The starting design is a 123-residue nanobody directed at a bacterial ferredoxin.

Target sequence: MTYVILGSCVLDTACLDACPVDCIRPRPGDPDFQVAEMLYIDPASCVNCNACREACPIDAIQSERSLPGDMHAYPAINAGYFDHVHE

Starting nanobody: QVKLEESGGGSVQAGGSLRLSCAASGHTYDIAMMGWFRQVPGKEREGVARINSIRGTTWYADSVRDRFTISQDNAKNTVYLQMNSLKLEDTAIYYCTLKLIDRRRPYGFATVWGQGTQVTVSS

In silico complex, binder last:
């Protein structure tokens, strides 16, 4: 299980600075950032350190195991952003 | 329900300025982010500017950086886009958007879009 970013994300980017393995995208300089609705955590790289959750100012990042039922789509949403990267 | 009322669009000559306003009304007590997108008909919409209402930090697309300024008036639930040094390429429909936190559910949120306002820049 990893951490996931939820749709309440406001693209604050504090989590990008906090992640020790740099597994959060898009970055402000990436083309996707201007149209992104949230940021995404790559579950293949996440080391479960909680740093991103602690950094988020609106509590938009949670452990996958702590998600309420209506948020269970978000693990797949986060992972799906990176589909082409893991080929 | 939250409604967005956009104003300030119109026609202007290149090099001119316009100020867009977007006022939110209704159930607006937990606004977390406000922003502007634009779209030229037949093309993909693109982000223009965003302001994080939690920390007040801003983001701008590279094409508008140093020419456009986003600001907010939290007492009026209003976001502004000051557009200076306008260019022909800035002609588009400009959409206001906001993200609300819905405290009735854990991690709940909603996104609201305005109907858009036309900005036309001529030479």
């Amino acid at each position: 299980m990893t951490y996931v970013i939820l749709g309440s994300c406001v693209l604050d980017t504090a989590c990008l600075d906090a992640c020790p393995v740099d597994c959060i995208r898009p970055r402000p300089g990436d083309p996707d950032f201007q149209v992104a609705e949230m940021l995404y955590i790559d579950p293949a790289s996440c080391v479960n350190c909680n740093a991103c959750r602690e950094a988020c100012p609106i509590d938009a990042i949670q452990s996958e195991r702590s998600l309420p039922g209506d948020m269970h789509a978000y693990p797949a949403i986060n992972a799906g952003y990176f589909d082409h990267v893991h080929e | 329900q939250v409604k967005l009322e956009e104003s300030g669009g119109g026609s202007v000559q290149a090099g001119g300025s316009l100020r867009l306003s977007c006022a939110a009304s209704g159930h607006t007590y937990d606004i977390a982010m406000m922003g502007w997108f634009r779209q030229v008909p037949g093309k993909e919409r693109e982000g223009v500017a965003r302001i994080n209402s939690i920390r007040g930090t801003t983001w701008y697309a590279d094409s508008v950086r140093d020419r456009f300024t986003i600001s907010q008036d939290n007492a009026k639930n209003t976001v502004y886009l000051q557009m200076n040094s306008l260019k022909l390429e800035d002609t588009a429909i400009y959409y206001c958007t906001l993200k609300l936190i819905d405290r009735r559910r854990p991690y709940g949120f909603a996104t609201v879009w305005g109907q858009g306002t036309q900005v036309t820049v001529s030479s």

Numbering is sequential along each chain, with no antibody scheme applied. All structures and binding outcomes here are in silico predictions, not measurements.

The nanobody sits mainly on target loops. In its CDR3, Lys99 hydrogen-bonds to the target backbone at Gly7, Cys9 and Glu37, while Tyr107 and Phe109 lie against target residues 6–8, with Tyr107 also reaching Gln62 and Pro68. CDR2 spans the target's Asp12, Phe33, Gln34, Pro57 and Ile58, and Met33 of CDR1 covers target Val10 and Leu11. Each candidate mutates the current lead, initially this design, and is compared with it.

## Candidate 1

Neither Thr28 in CDR1 nor Leu100 in CDR3 makes steady contact with the target. What do Thr28Ile and Leu100Gly do?

Result: The ranking is essentially unchanged, and the starting design remains the lead. Both positions stay clear of the target. Elsewhere, Lys99 gains contact with target Val10, and Ile54 loses target Pro57.

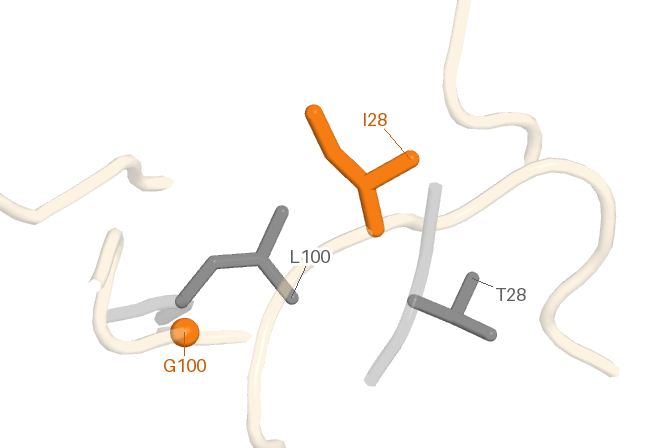
Thr28Ile and Leu100Gly, with no target residue near enough to draw; close-ups show old side chains in gray, new ones in orange and target residues in blue. Throughout, dashed lines are the polar contacts of just the one model drawn; only those that persist from model to model count as bonds in the text.

## Candidate 2

In CDR3, Arg105 forms a salt bridge with target Asp70. Tyr107 rests on target Leu6, Gln62 and Pro68, and hydrogen-bonds to Gln62. How do Arg105Thr and Tyr107His fare?

Result: This candidate ranks worse. Thr105 only grazes Asp70, and His107 merely brushes target Gly7, Ser8, Met71 and Tyr74. The smaller, more polar ring probably covers this patch poorly, though the lost salt bridge may also matter.

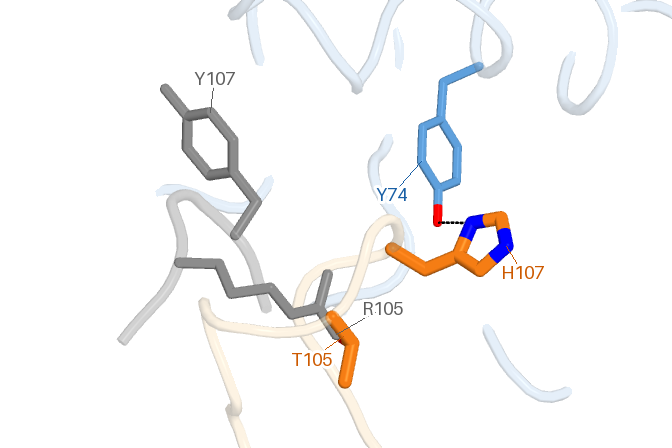
Tyr107His and Arg105Thr near target Tyr74, with the old binder laid onto the new pose.

## Candidate 3

Near Tyr107, Phe109 lies against target Gly7 and Ser8. What follows from Tyr107Arg with Phe109Gly?

Result: Predicted affinity is far lower, and the complex cannot be modelled reliably. Removing both rings plausibly strips CDR3 of its main packing surface.

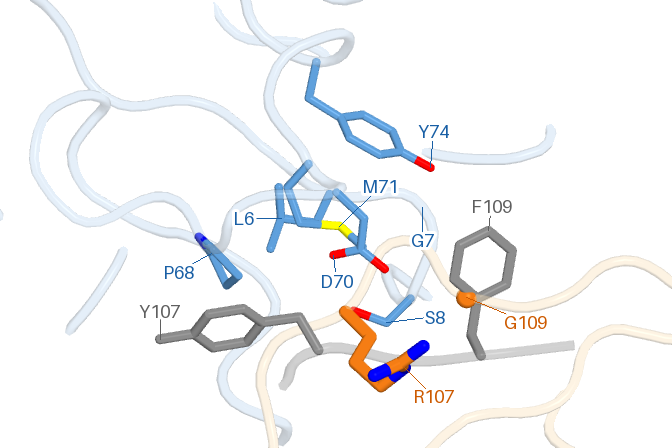
Tyr107Arg and Phe109Gly among target Leu6, Gly7, Ser8, Pro68, Asp70, Met71 and Tyr74.

## Candidate 4

Lys99 bonds to the target backbone and touches Ser8, while Tyr107 lies on the patch around target Leu6. What is the effect of Lys99Leu and Tyr107Leu?

Result: The predicted effect is strongly negative, with no dependable binding arrangement. Leucine has neither lysine's hydrogen-bond donor nor tyrosine's flat ring, and either loss could be responsible.

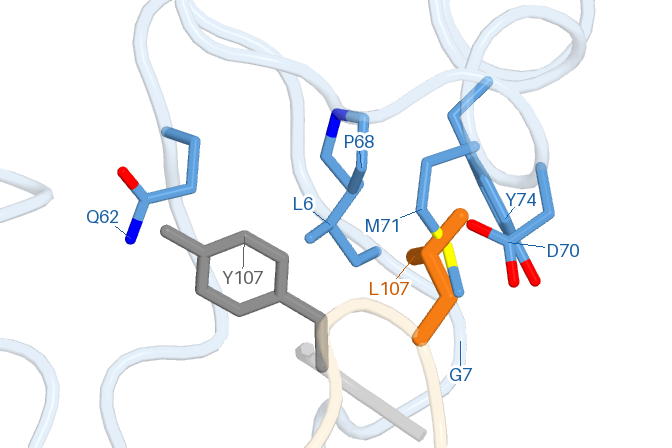
Tyr107Leu, laid onto the earlier pose, near target Leu6, Gln62 and Pro68.

## Candidate 5

Thr58 in CDR2 and Ala110 in CDR3 have no lasting target contacts. Where do Thr58Pro and Ala110Leu leave the design?

Result: It ranks better and becomes the current lead. Neither new residue settles against the target. Binder Asn52 gains contact with target Val10, while binder Gly47 loses its backbone hydrogen bond to target Gln34. An effect on loop shape is possible, but the contacts do not explain the gain.

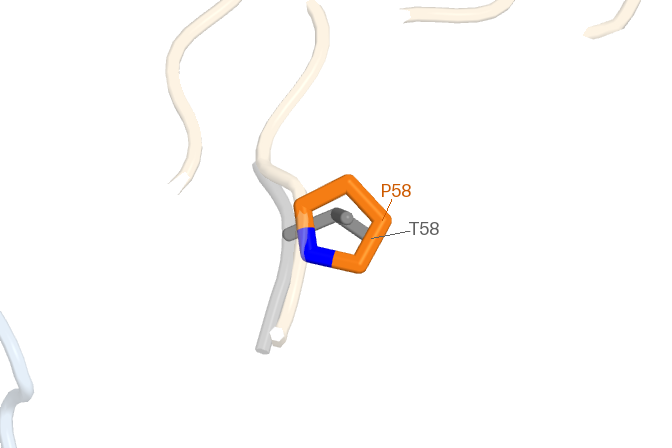
Thr58Pro, with no target residue near enough to draw.

## Candidate 6

Thr28 and Leu100 still sit away from the target. What do Thr28Ile and Leu100Gly do with Pro58 and Leu110 in place?

Result: This time the predicted effect is positive, and both join the current lead, still without touching the target. In the binder's framework, Phe37 meets target Glu37, Glu44 meets target Val35, and Gly47 regains its bond to target Gln34. Binder Arg50 loses its bonds to the target backbone at Phe33 and Gln34, and Met33 leaves target Leu11. The benefit appears indirect and dependent on the surrounding sequence.

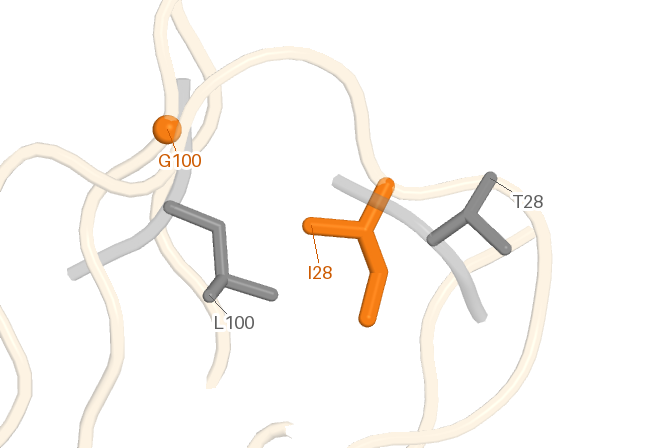
Thr28Ile and Leu100Gly, with no target residue near enough to draw.

## Candidate 7

Lys99 keeps its backbone bonds and now touches target Val10 as well as Ser8. Pro106 in CDR3 skims target Pro68 and Met71. How does Lys99Ile with Pro106Ala compare?

Result: The pair is predicted to diminish binding sharply, leaving the placement uncertain. Isoleucine cannot donate side-chain hydrogen bonds to backbone carbonyls, a likely cost, and losing proline may also loosen the loop.

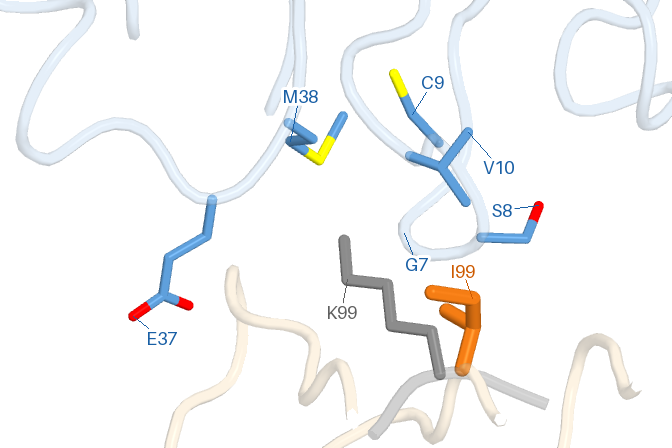
Lys99Ile beside target Gly7, Ser8, Cys9, Val10, Glu37 and Met38.

## Candidate 8

Trp59 in CDR2 rests on target Phe33 and Gln34. Phe109 now covers target Gly7, Ser8, Met71 and Tyr74. What comes of Trp59Tyr and Phe109Leu?

Result: The candidate ranks far worse, and no trustworthy complex emerges. Both side chains shrink, which may leave two separate patches underfilled.

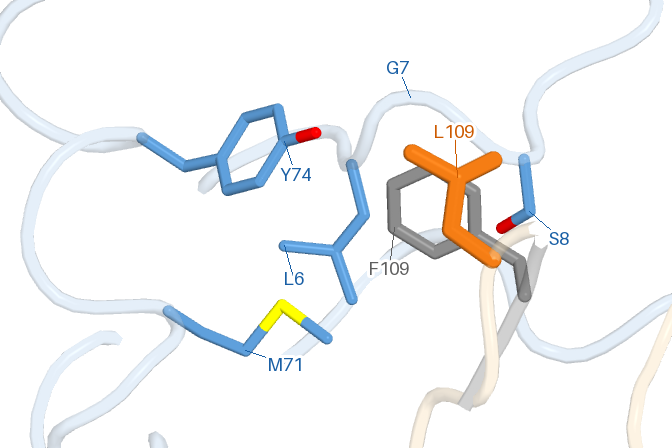
Phe109Leu near target Leu6, Gly7, Ser8, Met71 and Tyr74.

## Candidate 9

In CDR2, Ile54 touches target Ile58, while Arg55 lies against target Pro57 and forms a salt bridge with Asp12. What do Ile54Pro and Arg55Asn change?

Result: Predicted affinity is lower. Neither new residue holds the target. Binder Asn52 also loses its hydrogen bond to Asp12, although it and Arg50 now bond to the backbone of target Val10. These bonds apparently cannot replace the charge pairing and hydrophobic contact.

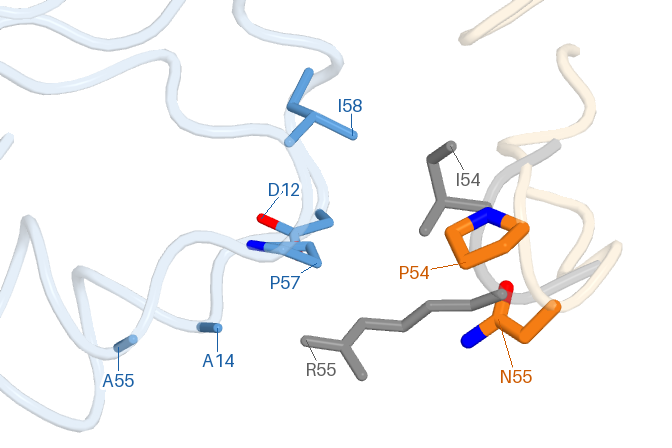
Arg55Asn and Ile54Pro near target Asp12, Pro57 and Ile58.

## Candidate 10

Arg50 in CDR2 now lies against target Leu11, and Lys99 bonds to the neighboring target backbone. How do Arg50Tyr and Lys99Thr fare?

Result: The predicted effect is heavily negative, and the binder has no reliable placement. Threonine is probably too short to make lysine's bonds, and the pair removes two positive charges facing an acidic target.

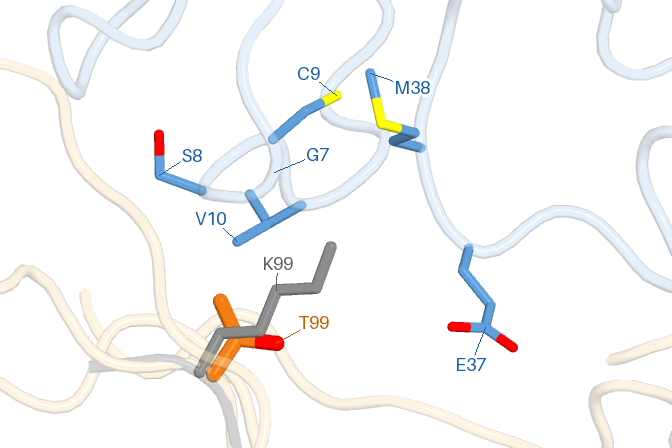
Lys99Thr, laid onto the earlier pose, near target Gly7, Cys9 and Glu37.

## Candidate 11

Ile101 in CDR3 lightly touches target Ser8 and Ile58. Tyr107 contacts target Leu6, Gln62, Ser66 and Pro68, still hydrogen-bonding to Gln62. What about Ile101Arg with Tyr107Trp?

Result: It ranks worse, even though Arg101 forms a salt bridge with target Asp59. Trp107 lies against Asp59 and Gln62 but gives up Leu6, Ser66, Pro68 and the hydrogen bond. The larger ring seems to fit tyrosine's site poorly.

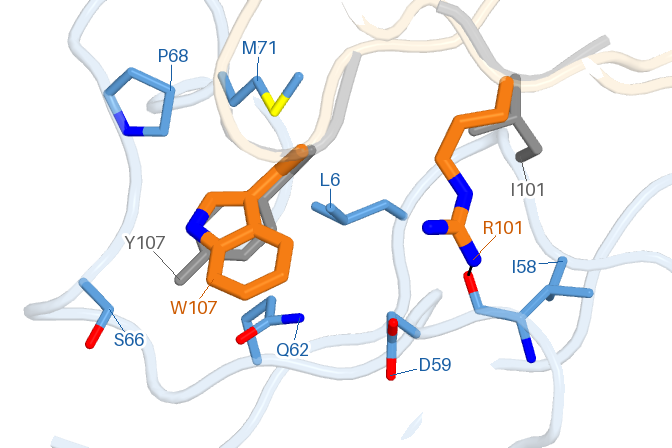
Tyr107Trp and Ile101Arg among target Leu6, Ile58, Asp59, Gln62, Ser66 and Pro68.

## Candidate 12

Arg105 pairs with target Asp70, and Tyr107 spans the patch from target Leu6 to Pro68. What is the effect of Arg105Gln and Tyr107Asp?

Result: Predicted affinity is much lower. Gln105 makes no steady contact, and Asp107 only brushes target Met71 and Tyr74, both of which binder Phe109 loses. A short, negative side chain likely suits this partly hydrophobic surface badly, and the salt bridge is gone too.

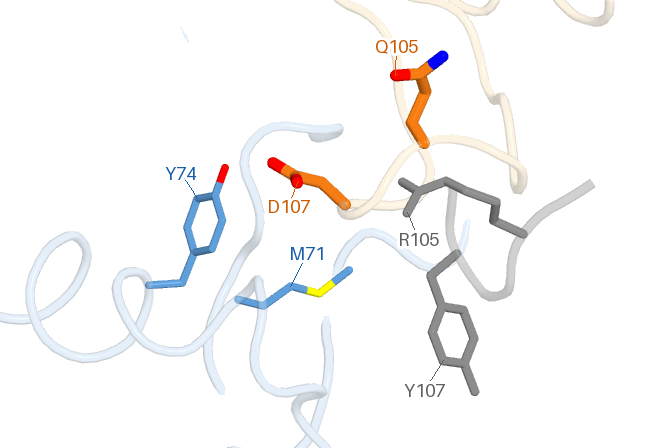
Tyr107Asp and Arg105Gln near target Met71 and Tyr74, with the old binder laid onto the new pose.

## Candidate 13

Met33 in CDR1 rests on target Val10, and Tyr107 holds its patch around target Gln62. How does Met33Asn with Tyr107Leu rank?

Result: Far worse, with no credible model of the complex. Polar asparagine is probably a poor partner for valine, and leucine lacks tyrosine's reach and hydroxyl.

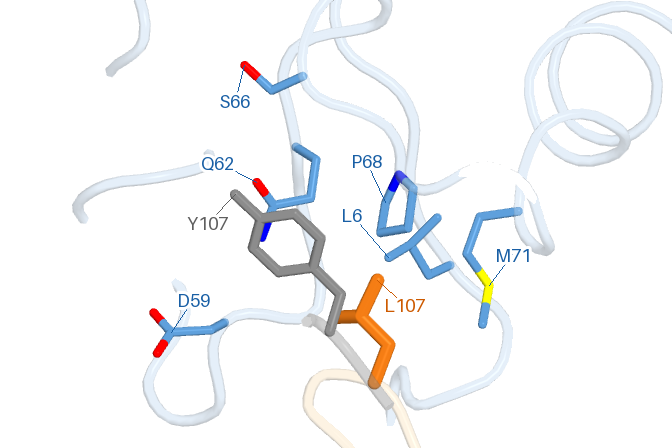
Tyr107Leu near target Leu6, Gln62, Ser66, Pro68 and Met71.

## Candidate 14

Met33 contacts target Val10, while Arg55 engages target Asp12 and Pro57. What happens with Met33Phe and Arg55Trp?

Result: They are predicted to diminish binding greatly, and the nanobody shifts position. Binder Phe33 lands on target Leu11, and Trp55 only grazes target Thr13. The framework loses its contacts with target Gln34 and Glu37, though binder Phe37 picks up Val35. The added bulk and missing salt bridge may both drive the shift.

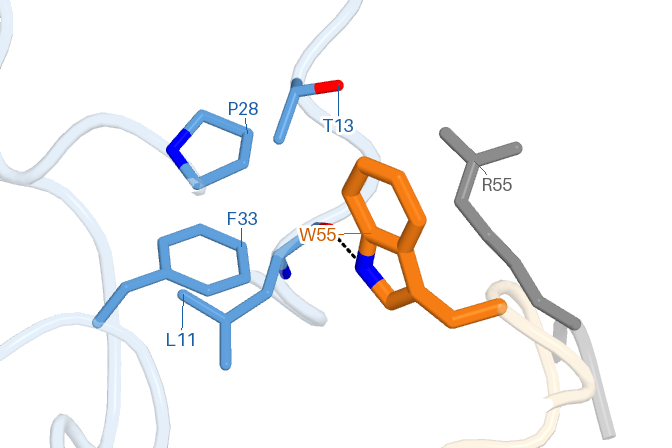
Arg55Trp near target Leu11, Thr13, Pro28 and Phe33, with the old binder laid onto the new pose.

## Candidate 15

Arg50 lies on target Leu11, and Gly108 in CDR3 just reaches target Met71. How do Arg50Ile and Gly108Ile compare with the current lead?

Result: The predicted effect is severely negative, and the binding position is unresolved. Isoleucine lacks arginine's length and charge, and its branched side chain could strain the loop at 108.

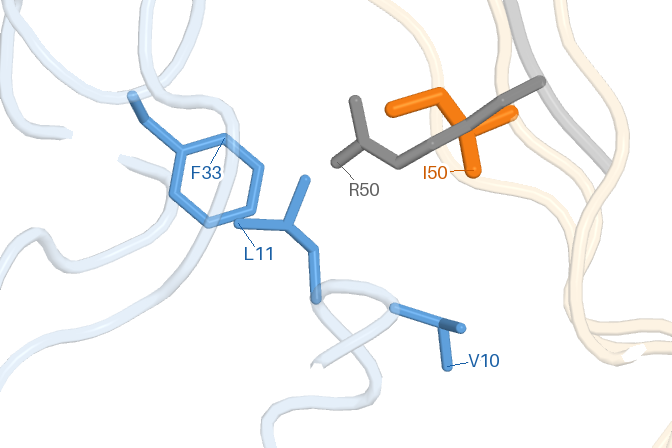
Arg50Ile beside target Val10, Leu11 and Phe33.

## Candidate 16

Arg50 touches target Leu11, while Phe109 bridges target Gly7 and Ser8 to Met71 and Tyr74. What do Arg50Tyr and Phe109Leu do together?

Result: The candidate ranks much worse and yields no dependable complex. Leucine may cover less of that surface than a flat ring, but the loss of Arg50 could matter just as much.

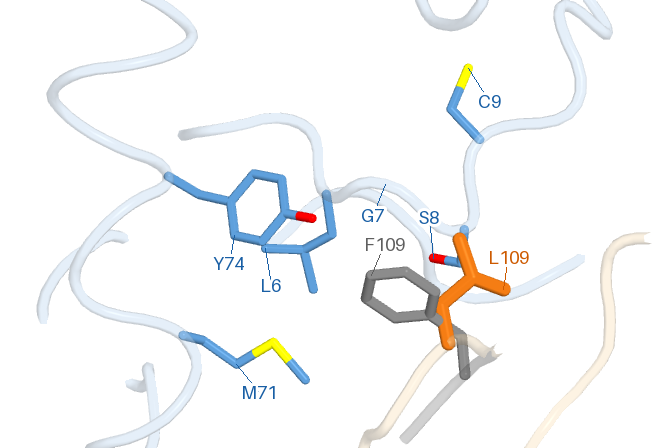
Phe109Leu, laid onto the earlier pose, near target Gly7, Ser8, Met71 and Tyr74.

## Candidate 17

Arg50 meets target Leu11, and Lys99 bonds to target Gly7, Cys9 and Glu37. What follows from Arg50Ile and Lys99Ile?

Result: Predicted affinity is far lower, with the arrangement left uncertain. Although the target's Val10 and Leu11 are hydrophobic, this region seems to favor long, positive side chains over short, oily ones.

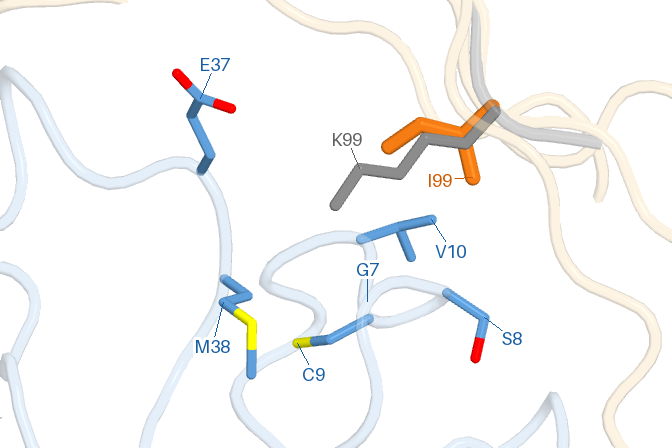
Lys99Ile, laid onto the earlier pose, near target Gly7, Cys9, Val10 and Glu37.

## Candidate 18

Arg55 pairs with target Asp12, and Trp59 covers target Phe33 and Gln34. How do Arg55Phe and Trp59Tyr fare?

Result: This pair is predicted to diminish binding steeply, and the nanobody cannot be placed reliably. Phenylalanine cannot form the salt bridge and tyrosine offers a smaller ring, so CDR2 may lose its hold on both patches.

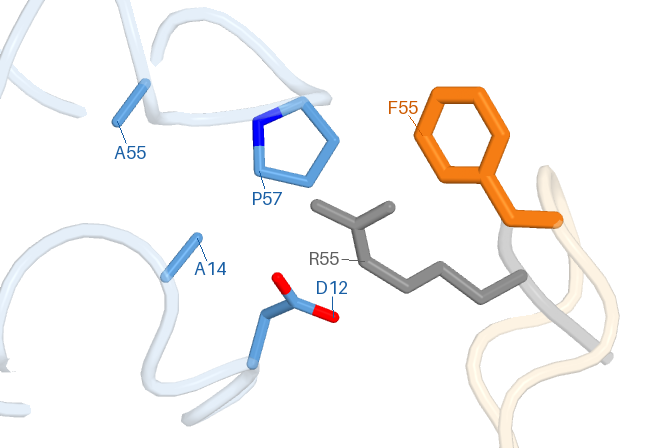
Arg55Phe near target Asp12, Ala14, Ala55 and Pro57.

## Candidate 19

In CDR3, Gly108 skims target Met71 and Thr111 skims target Gly7. What is the effect of Gly108Ala and Thr111His?

Result: The candidate ranks better and becomes the current lead. Ala108 has no steady contact, and His111 only brushes target Glu37. However, Ile101 now rests on target Ile58, and Tyr107 gains target Leu67 and a hydrogen bond to the backbone of Ser66. Arg105 loses its salt bridge with target Asp70. The pair may reseat CDR3, though neither mutation can be credited alone.

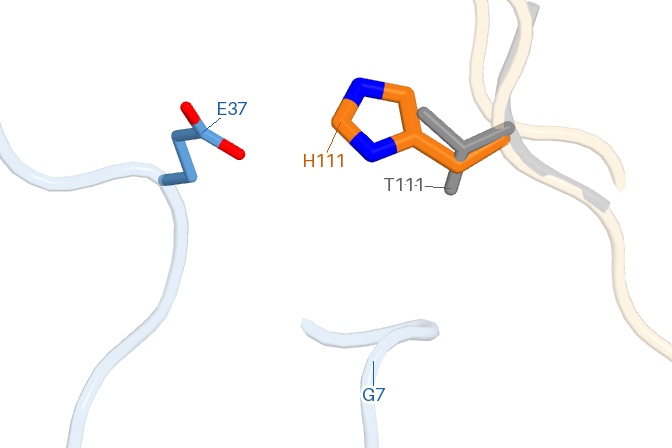
Thr111His near target Gly7 and Glu37.

## What the target wants

Candidate 19 is the best design overall and ranks far better than the start, with a confidently predicted interface. It carries Thr28Ile, Thr58Pro, Leu100Gly, Gly108Ala, Ala110Leu and Thr111His.

Final nanobody: QVKLEESGGGSVQAGGSLRLSCAASGHIYDIAMMGWFRQVPGKEREGVARINSIRGTPWYADSVRDRFTISQDNAKNTVYLQMNSLKLEDTAIYYCTLKGIDRRRPYAFLHVWGQGTQVTVSS

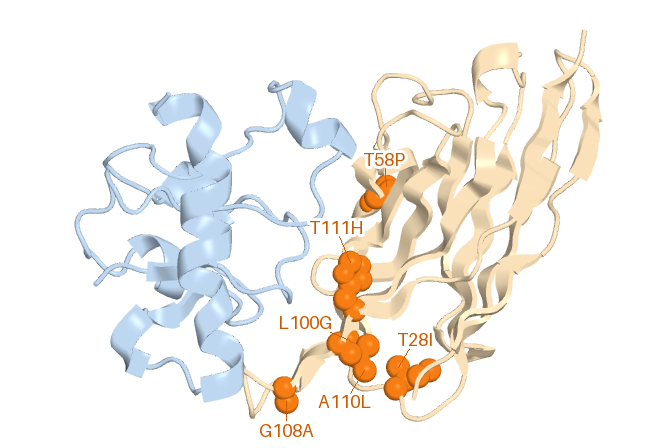
The final complex, with the target pale blue, the binder pale orange and side chains that differ from the start shown as orange spheres.

Because mutations always come in pairs, each position's role is inferred. In CDR3, the predictions favor Lys99 as a long hydrogen-bond donor to the target backbone at Gly7, Cys9 and Glu37. They also favor the rings of Tyr107 and Phe109 on the surface formed by target residues 6–8, Gln62, Pro68, Met71 and Tyr74. Every candidate replacing one of these binder residues ranks worse, even with another aromatic at 107.

In CDR2, they favor positive Arg55 and hydrogen-bonding Asn52 at target Asp12, long Arg50 beside target Leu11, hydrophobic Ile54 on target Pro57 and Ile58, and broad Trp59 on target Phe33 and Gln34. Flexible, nonpolar Met33 in CDR1 suits target Val10. The salt bridge from Arg105 appears dispensable.

The predictions argue against removing the charges at binder positions 50, 55 and 99, shrinking the rings, or putting an acid at 107. They favor keeping this core and varying nearby positions that touch the target little or not at all.